Mutating a nanobody against bacterial thioredoxin

Target, bacterial thioredoxin: MGNFATDVTDAAFESNVLGSDKPVLVDFWAEWCGPCRMIAPSVEAVAEEFKGRASFYKMNVDENPVVPDKFGIRGIPTLILFKGGVEQERIVGAVSREAIAKVVGKYAGTAEAAA

Starting nanobody, numbered sequentially along the chain: QVQLQESGGGLEQPGGSLRLSCATSGVFGSVYYWGWYRQAPGKQRELVATFLEDRPLKYADFVEGRFTISRDNAKNTVYLQMNGLRPEDTAVYYCHAGSEEREEPIFALYWGQGTQVTVSS

A model of the two together, with the target as the first chain:
């Protein structure tokens, strides 16, 4: 299969991220950002681990300036966990796979327990 | 404190030209990514042109070859040469930059306050 974390645009953000009935992790990044590329495999691994329990997107901040500004993204990489259309938690900077999985697990585990 | 200062906006006739400048100051790392974005009344901000390291990276489709992004030799000022101006180019134009943070493995993102470009109809 392809990527488990898929691209999202300013135009699709409301419906795909804020409108989701699952927790959603969004990875804010740019191609010129080395640390962003360093964590990309970890984001993919967590996305695969939580497939079906949470959704994962990547947003290129150069091509999509509206949403990053709205959420006050002042540094990249930044990961934001959304649930119920609301930002729940964010991680700024390059972090480990385990740290990403912990954040996602808080919200997917809580919401997923009913399934 | 990093600051971005745009200048060169103003009122112009259709078919005319303007040159926007964006100067950076207070940068602790290397600024090697720049962008020009614009926001017309009632519209969302959109990419116009970007520059990475030593060369232009991308132009929006609506530019249609009319605008050119460039940088000075000192690497602290980026320009947008705007030719063939049209009324639909009327917008506030924002400078955008990305630079390394000295103390963190992150890249900081900066915006200027914008410069108005108005093309009469």
């Amino acid at each position: 299969m392809g990527n488990f974390a898929t691209d999202v645009t300013d135009a699709a953000f409301e419906s795909n991220v804020l409108g989701s009935d699952k927790p959603v992790l969004v990875d804010f990044w740019a191609e010129w950002c080395g640390p962003c590329r360093m964590i990309a495999p970890s984001v993919e691994a967590v996305a695969e681990e939580f497939k079906g329990r949470a959704s994962f997107y990547k947003m290129n901040v150069d091509e999509n300036p509206v949403v990053p500004d709205k959420f006050g993204i002042r540094g990249i990489p930044t990961l934001i966990l959304f649930k119920g259309g609301v930002e729940q938690e964010r991680i700024v900077g390059a972090v480990s796979r385990e740290a990403i999985a912990k954040v996602v697990g808080k919200y997917a585990g809580t919401a997923e327990a009913a399934a | 404190q990093v600051q971005l200062q745009e200048s060169g906006g103003g009122l112009e006739q259709p078919g005319g030209s303007l040159r926007l400048s964006c100067a950076t100051s207070g940068v602790f790392g290397s600024v090697y990514y720049w962008g020009w974005y614009r926001q017309a009344p009632g519209k969302q901000r959109e990419l116009v042109a970007t520059f990475l390291e030593d060369r232009p990276l991308k132009y929006a489709d609506f530019v249609e070859g009319r605008f050119t992004i460039s940088r000075d030799n000192a690497k602290n000022t980026v320009y947008l040469q705007m030719n063939g101006l049209r009324p639909e180019d009327t917008a506030v134009y924002y400078c955008h930059a990305g630079s390394e943070e000295r103390e963190e493995p992150i890249f900081a993102l900066y915006w200027g306050q914008g410069t108005q470009v108005t093309v009469s109809s």

All the structures and binding effects below were predicted by computation, and none was measured.

1. The model said that phenylalanine in place of the binder's Arg55 greatly weakened the interface, and it could not place this mutant with confidence. The CDR2 arginine had made no consistent contact with the target, so no lost interaction accounted for the drop. The starting design remained the reference.

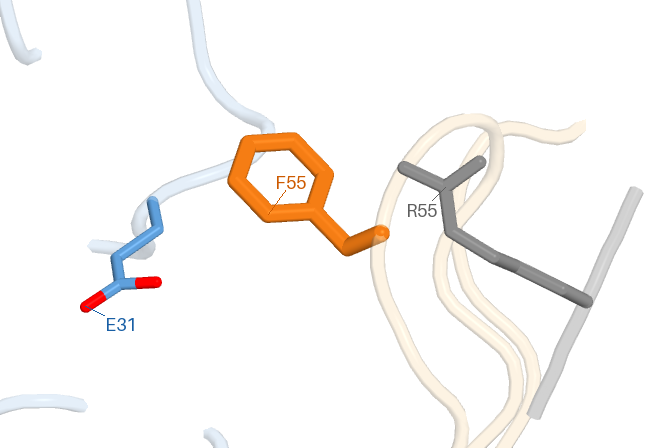
Phenylalanine in place of Arg55 is overlaid on the earlier pose near target Glu31, with the old side chain gray, the new one orange and the target blue. In every panel, a dashed line is a polar contact in that particular model; the description keeps to bonds found in a majority of the models.

2. With tryptophan in place of the binder's Tyr32, tyrosine in place of both Leu52 and Gly98, and isoleucine in place of Phe107, predicted binding was looser than the reference. The new tryptophan packed on the target's own Trp32, as did Tyr98, which also hydrogen-bonded to target Asp62. Ile107 kept the phenylalanine's contacts. However, Tyr52 only grazed that target tryptophan, and binder Leu109 lost its hold on it. Bulky additions may have competed for the same surface, but no single mutation could be blamed.

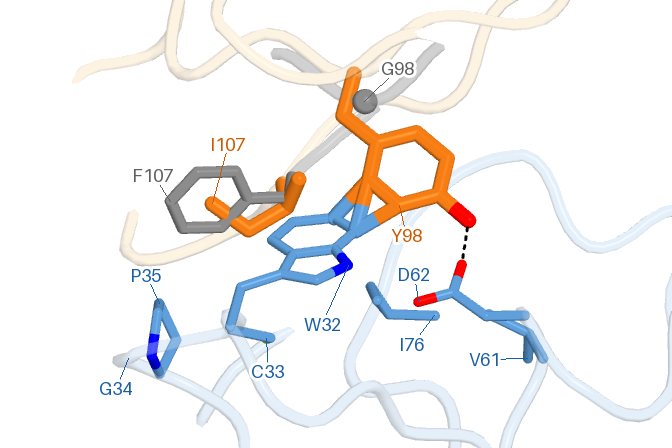
Isoleucine in place of Phe107 and tyrosine in place of Gly98 are shown with target Trp32, Cys33, Pro35, Asp62 and Ile76.

3. Given valine in place of Ile106, the binder was predicted to perform like the reference. In CDR3, isoleucine had rested on target Ile76, Val92 and Gly93, and the shorter valine traded Val92 for Gly75. Either branched hydrophobic side chain seemed adequate for this nonpolar patch, and Ile106 stayed.

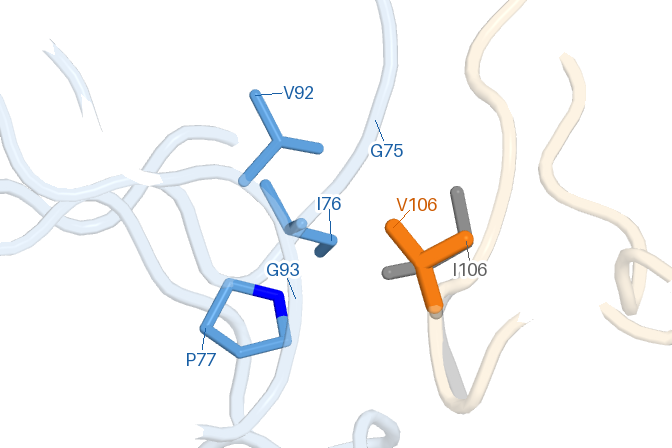
Valine in place of Ile106 is shown with target Gly75, Ile76, Val92 and Gly93.

4. For tryptophan in place of the binder's Tyr33, arginine in place of Leu52, serine in place of Gly98 and asparagine in place of Phe107, the prediction was a loss of affinity. The nanobody adopted a different pose, with no lasting contact from positions 33, 52 or 98. Tyr33's hydrogen bond to target Asp62 was gone. Phe107 had covered target Trp32, Cys33 and Pro35 and made a backbone hydrogen bond with Ile76, whereas Asn107 reached only Pro35. Polar replacements plausibly suited this hydrophobic surface poorly, though their effects could not be separated.

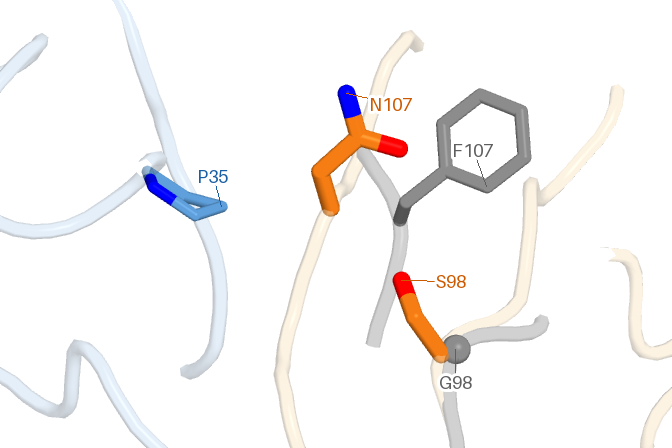
Asparagine in place of Phe107 and serine in place of Gly98 are shown with target Pro35, the old binder overlaid on the new pose.

5. According to the model, lysine in place of the binder's Tyr32, asparagine in place of Lys58, serine in place of Gly98 and phenylalanine in place of Pro105 weakened the interface. Ser98 packed on target Trp32 and Phe105 on target Pro35, but Lys32 gave up the tyrosine's slight contact with Trp32. Neutral Asn58 could not replace the CDR2 lysine's salt bridge to target Glu63, a plausible cost that was never tested alone.

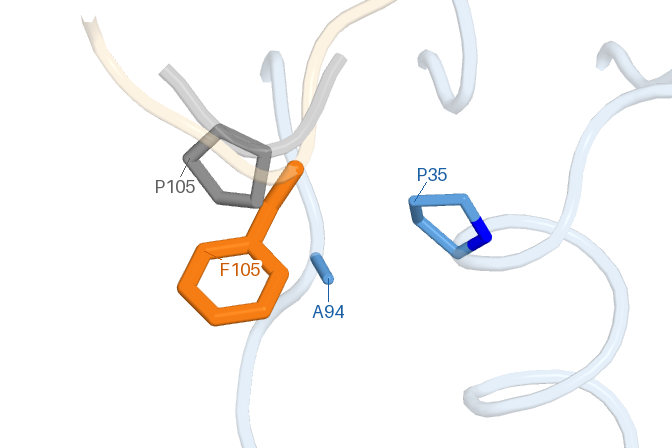
Phenylalanine in place of Pro105 is shown with target Pro35 and Ala94.

6. Leucine in place of the binder's Pro105 left predicted binding on par with the reference. Proline had only brushed target Pro35, Pro77, Gly93 and Ala94. Leucine packed on Ala94 and formed a backbone hydrogen bond with it, while binder Ile106 picked up target Gly75. The added contacts brought no clear benefit, and the mutation was not kept.

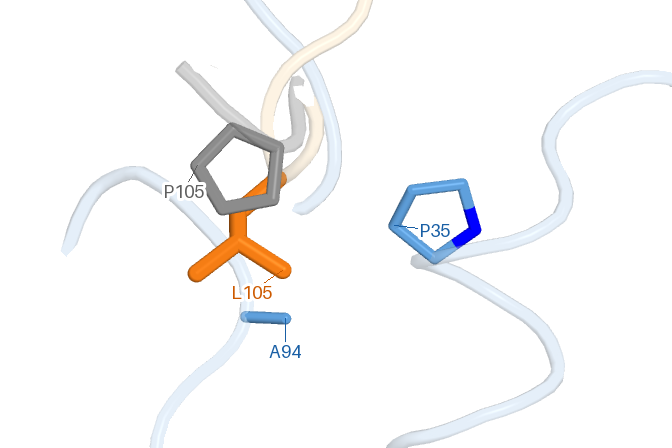
Leucine in place of Pro105 is shown with target Pro35 and Ala94.

7. With proline in place of Leu52, the binder outperformed the reference in the prediction. Position 52 actually lost its packing on target Trp32, and binder Phe107 lost target Cys33. In exchange, binder Tyr32 settled onto target Trp32, and binder Arg55 hydrogen-bonded to the backbone of target Glu31, although it also approached the like-charged target Arg37. Proline restricts the backbone, so the gain may have come from reshaping CDR2. This mutant became the reference.

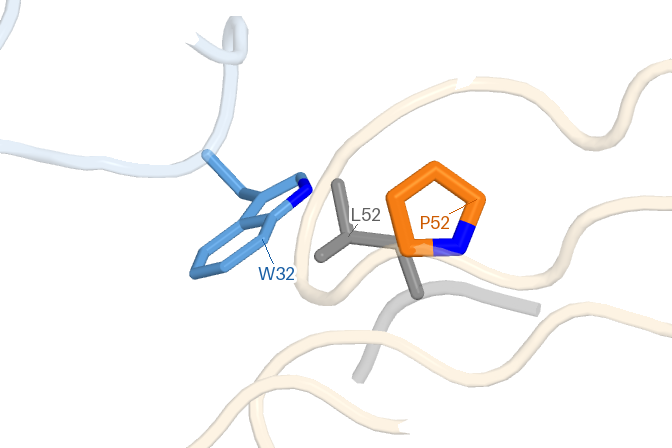
Proline in place of Leu52 is shown with target Trp32.

8. The predicted result of glutamine in place of the binder's Leu109 was a large loss of affinity, with no reliable pose. This CDR3 leucine had packed against target Trp32, Arg74 and Ile76 and shared a backbone hydrogen bond with Arg74. Glutamine could in principle make the same backbone bond, which suggested that its polar amide was a poor substitute for leucine's hydrophobic tip.

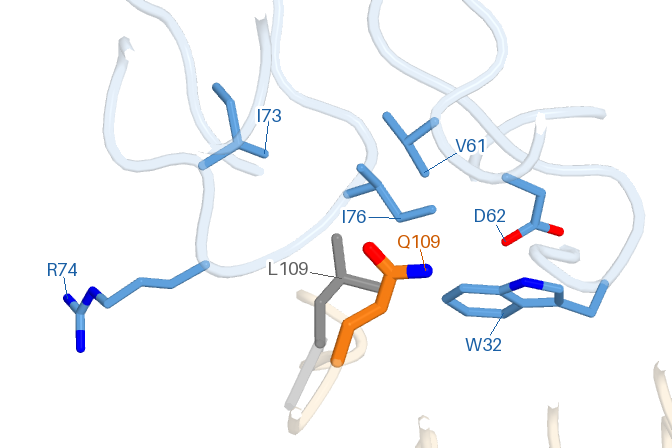
Glutamine in place of Leu109 is shown with target Trp32, Arg74 and Ile76.

9. The model indicated that asparagine in place of the binder's Pro105 strengthened the interface. Like leucine earlier, asparagine packed on target Ala94 and made a backbone hydrogen bond there, but its side chain also bonded to Ala94's backbone. That polar contact may have been the difference, although leucine was tested before Pro52 arrived. Binder Arg55 switched to a salt bridge with target Glu31, Ile106 gained target Gly75, and Phe107 recovered target Cys33. This mutant became the reference.

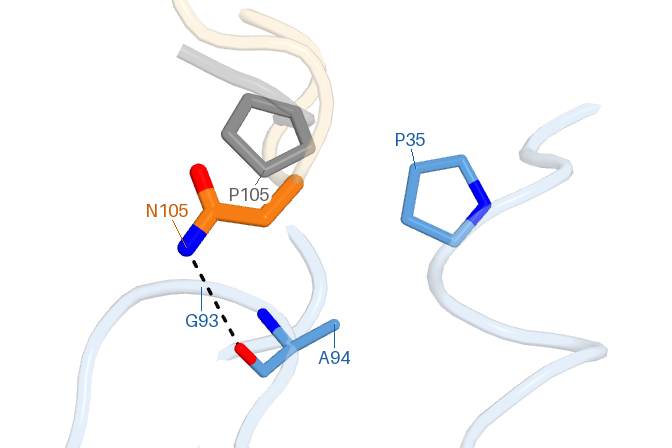
Asparagine in place of Pro105 is shown with target Pro35, Gly93 and Ala94.

10. With proline in place of the binder's Val31, binding was computed to be looser than the reference. Neither residue made steady contact with the target, so the effect was presumably indirect, through the shape of CDR1. Binder Tyr33 gained a hydrogen bond to target Asp62, but binder Tyr32 came off target Trp32, and Asn105 lost its side-chain bond to target Ala94.

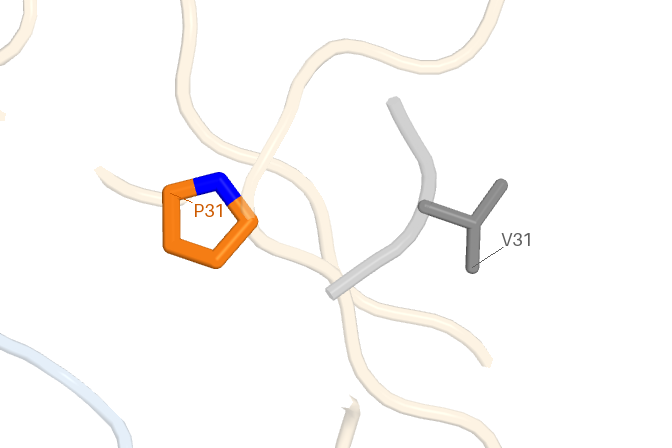
Proline in place of Val31 is shown with the old binder overlaid on the new pose and no target residue near enough to draw.

11. Carrying alanine in place of Tyr33, the binder was expected to perform like the reference. The CDR1 tyrosine had packed on target Trp32 and Asp62, and alanine kept only Trp32. Other binder residues appeared to compensate, with Thr50 reaching Asp62 and Pro52 and Arg55 reaching Trp32, though Phe107 lost target Cys33. The ring looked dispensable, but the reference was unchanged.

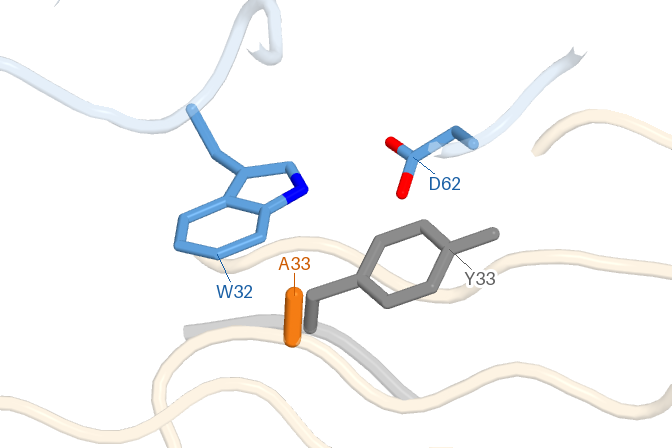
Alanine in place of Tyr33 is shown with target Trp32 and Asp62.

12. For tryptophan in place of the binder's Phe107, the forecast was lower affinity. The larger ring kept target Trp32, Cys33 and the backbone bond with Ile76, but lost Pro35. Binder Arg45 and Arg55 also stopped packing on target Pro65 and Glu31, respectively. The indole may have fitted this site less well and shifted the rest of the nanobody.

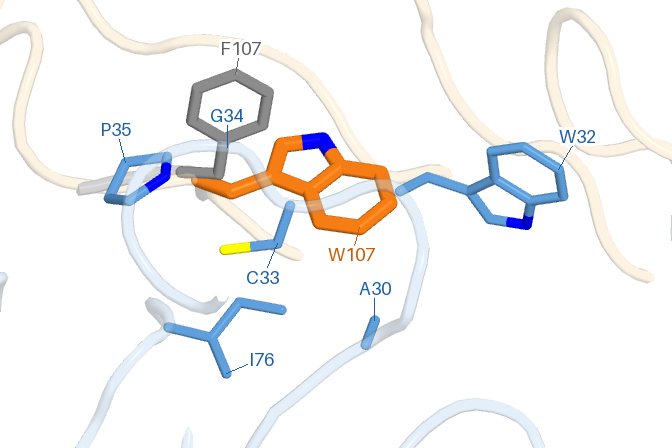
Tryptophan in place of Phe107 is shown with target Trp32, Cys33, Pro35 and Ile76.

13. The model found that alanine in place of both the binder's Tyr33 and Gly98, phenylalanine in place of Arg55 and arginine in place of Glu104 strengthened the interface. Ala33, Pro52, Phe55 and Ala98 all packed on target Trp32, and Thr50 met target Asp62. Position 104 went from grazing target Pro35 to grazing Val92 and Gly93. The salt bridge to target Glu31 disappeared, and Asn105 left target Ala94 for Pro35. Phe55 alone had fared very badly in the starting design, so its effect apparently depended on its neighbours, perhaps Pro52 and Ala33. No mutation could take sole credit, and the whole set entered the reference.

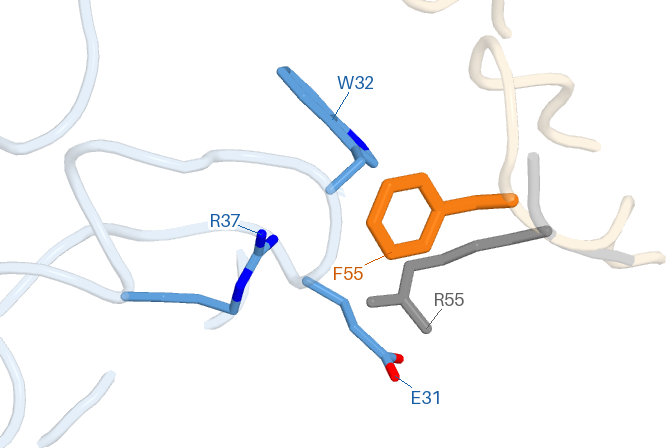
Phenylalanine in place of Arg55 is shown with target Glu31, Trp32 and Arg37.

14. Histidine in place of the binder's Phe55 gave predicted binding level with the reference. It packed on target Trp32 as phenylalanine had, suggesting that a smaller, more polar ring could do the same job in this background. Phe55 was retained.

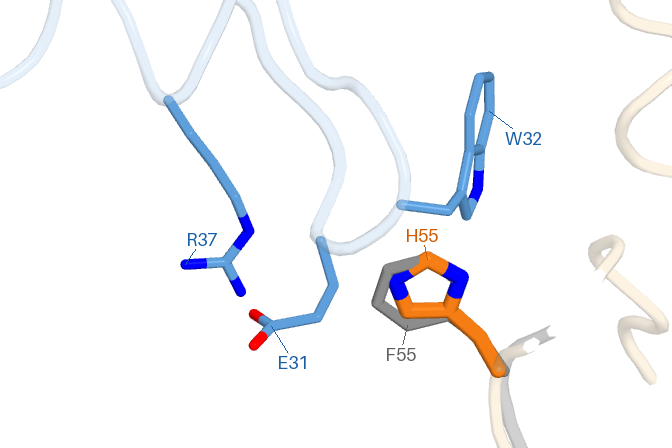
Histidine in place of Phe55 is shown with target Glu31, Trp32 and Arg37.

15. With proline in place of Leu109, the binder was predicted to fall far short of the reference, and no dependable pose emerged. Leucine had packed on target Arg74 and Ile76, with a backbone hydrogen bond to Arg74. Proline lacks both a backbone NH and leucine's reach. Taken with the glutamine mutant, this suggested that the position needed hydrophobic bulk and probably an ordinary backbone too.

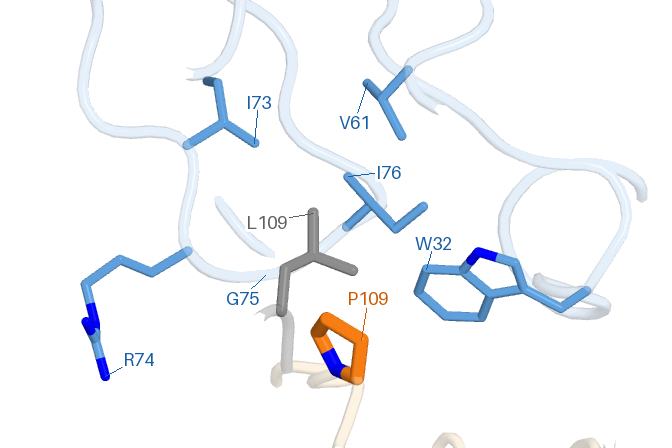
Proline in place of Leu109 is shown with target Trp32, Arg74, Gly75 and Ile76.

16. For asparagine in place of the binder's Tyr32, serine in place of Pro52, and tyrosine in place of both Phe55 and Phe107, the prediction was a large drop in affinity. Asn32 lost target Trp32, and Tyr55 moved from that tryptophan to target Glu31. Ser52 and Tyr107 kept their predecessors' contacts. Every mutation added polarity around a hydrophobic patch, which may have mattered collectively.

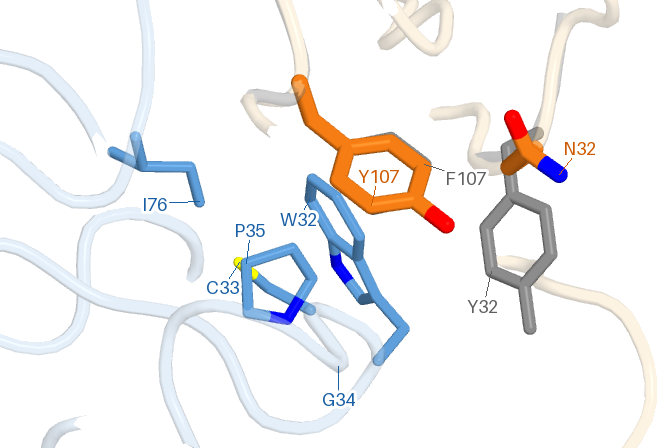
Tyrosine in place of Phe107 and asparagine in place of Tyr32 are shown with target Trp32, Cys33, Pro35 and Ile76.

17. In the model, glycine in place of the binder's Pro52 weakened the interface sharply. The position lost its contact with target Trp32, and binder Arg45 lost target Pro65, although Leu109 regained Trp32. Proline had helped earlier even without that contact, so glycine's flexibility was a likelier explanation than lost packing alone.

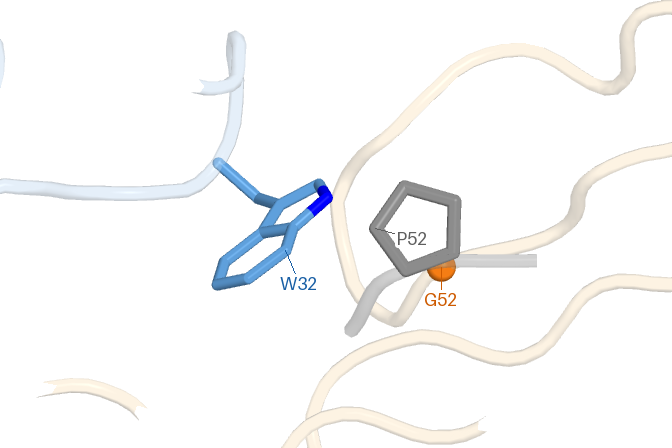
Glycine in place of Pro52 is shown with target Trp32.

18. With proline in place of the binder's Phe107, predicted binding was far looser than the reference. Proline still touched target Trp32, Cys33 and Pro35 and kept a backbone bond with Ile76. Nearby, Asn105 lost target Pro35, Ile106 traded target Val92 for Gly75 and Gly93, and Leu109 gained target Trp32. These shifts did not explain so large a drop, though the small ring may have filled the site poorly or strained CDR3.

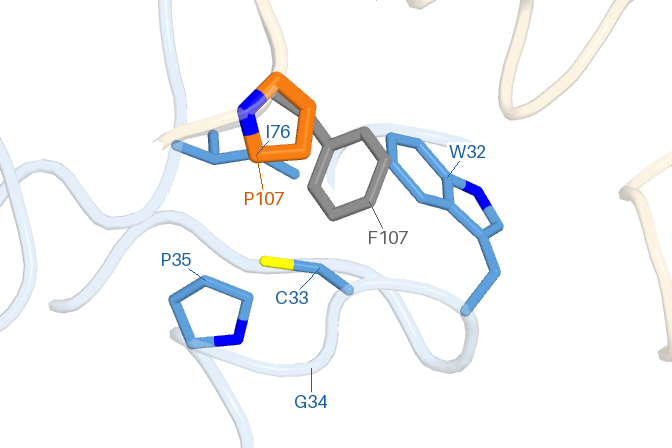
Proline in place of Phe107 is shown with target Trp32, Cys33, Pro35 and Ile76.

The best design was mutant 13, which carried Ala33, Pro52, Phe55, Ala98, Arg104 and Asn105. It had a confidently modelled interface and was predicted to bind far better than the starting nanobody.

Final sequence: QVQLQESGGGLEQPGGSLRLSCATSGVFGSVYAWGWYRQAPGKQRELVATFPEDFPLKYADFVEGRFTISRDNAKNTVYLQMNGLRPEDTAVYYCHAASEERERNIFALYWGQGTQVTVSS

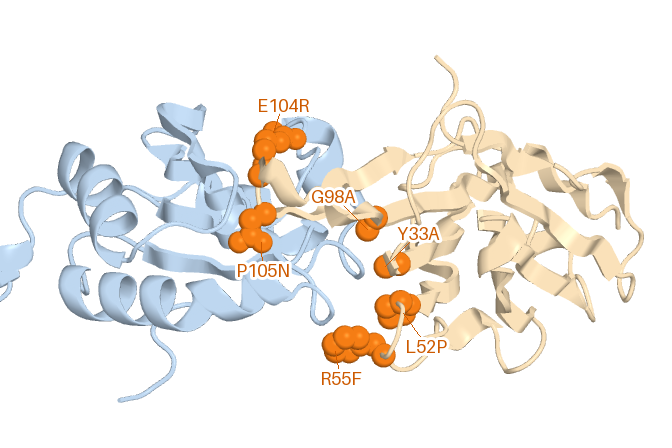
The final complex is shown with the target pale blue, the binder pale orange and the mutated side chains as orange spheres.

Overall, the predictions favored a hydrophobic CDR3 held to the target by backbone hydrogen bonds, from Phe107 to target Ile76 and from Leu109 to target Arg74. Phenylalanine suited position 107, leucine suited 109, and isoleucine or valine served at 106. Asparagine was favored at 105, although its bonds to target Ala94 did not persist.

Target Trp32 was best enclosed by a mix of rings and small side chains: binder Tyr32, Ala33, Pro52, Phe55, Ala98 and Phe107. Proline was preferred at 52, and phenylalanine or histidine worked at 55 only in the remodelled background. Binder Lys58 paired with target Glu63, while Thr50 and framework residues Tyr37, Gln44, Arg45 and Trp111 covered target Asp62, Pro65 and Val66. None of these supporting residues was tested alone.

The predictions argued against glutamine or proline at 109, tryptophan or proline at 107, glycine at 52 and proline at 31. They also disfavored adding several bulky or polar side chains around target Trp32 at once.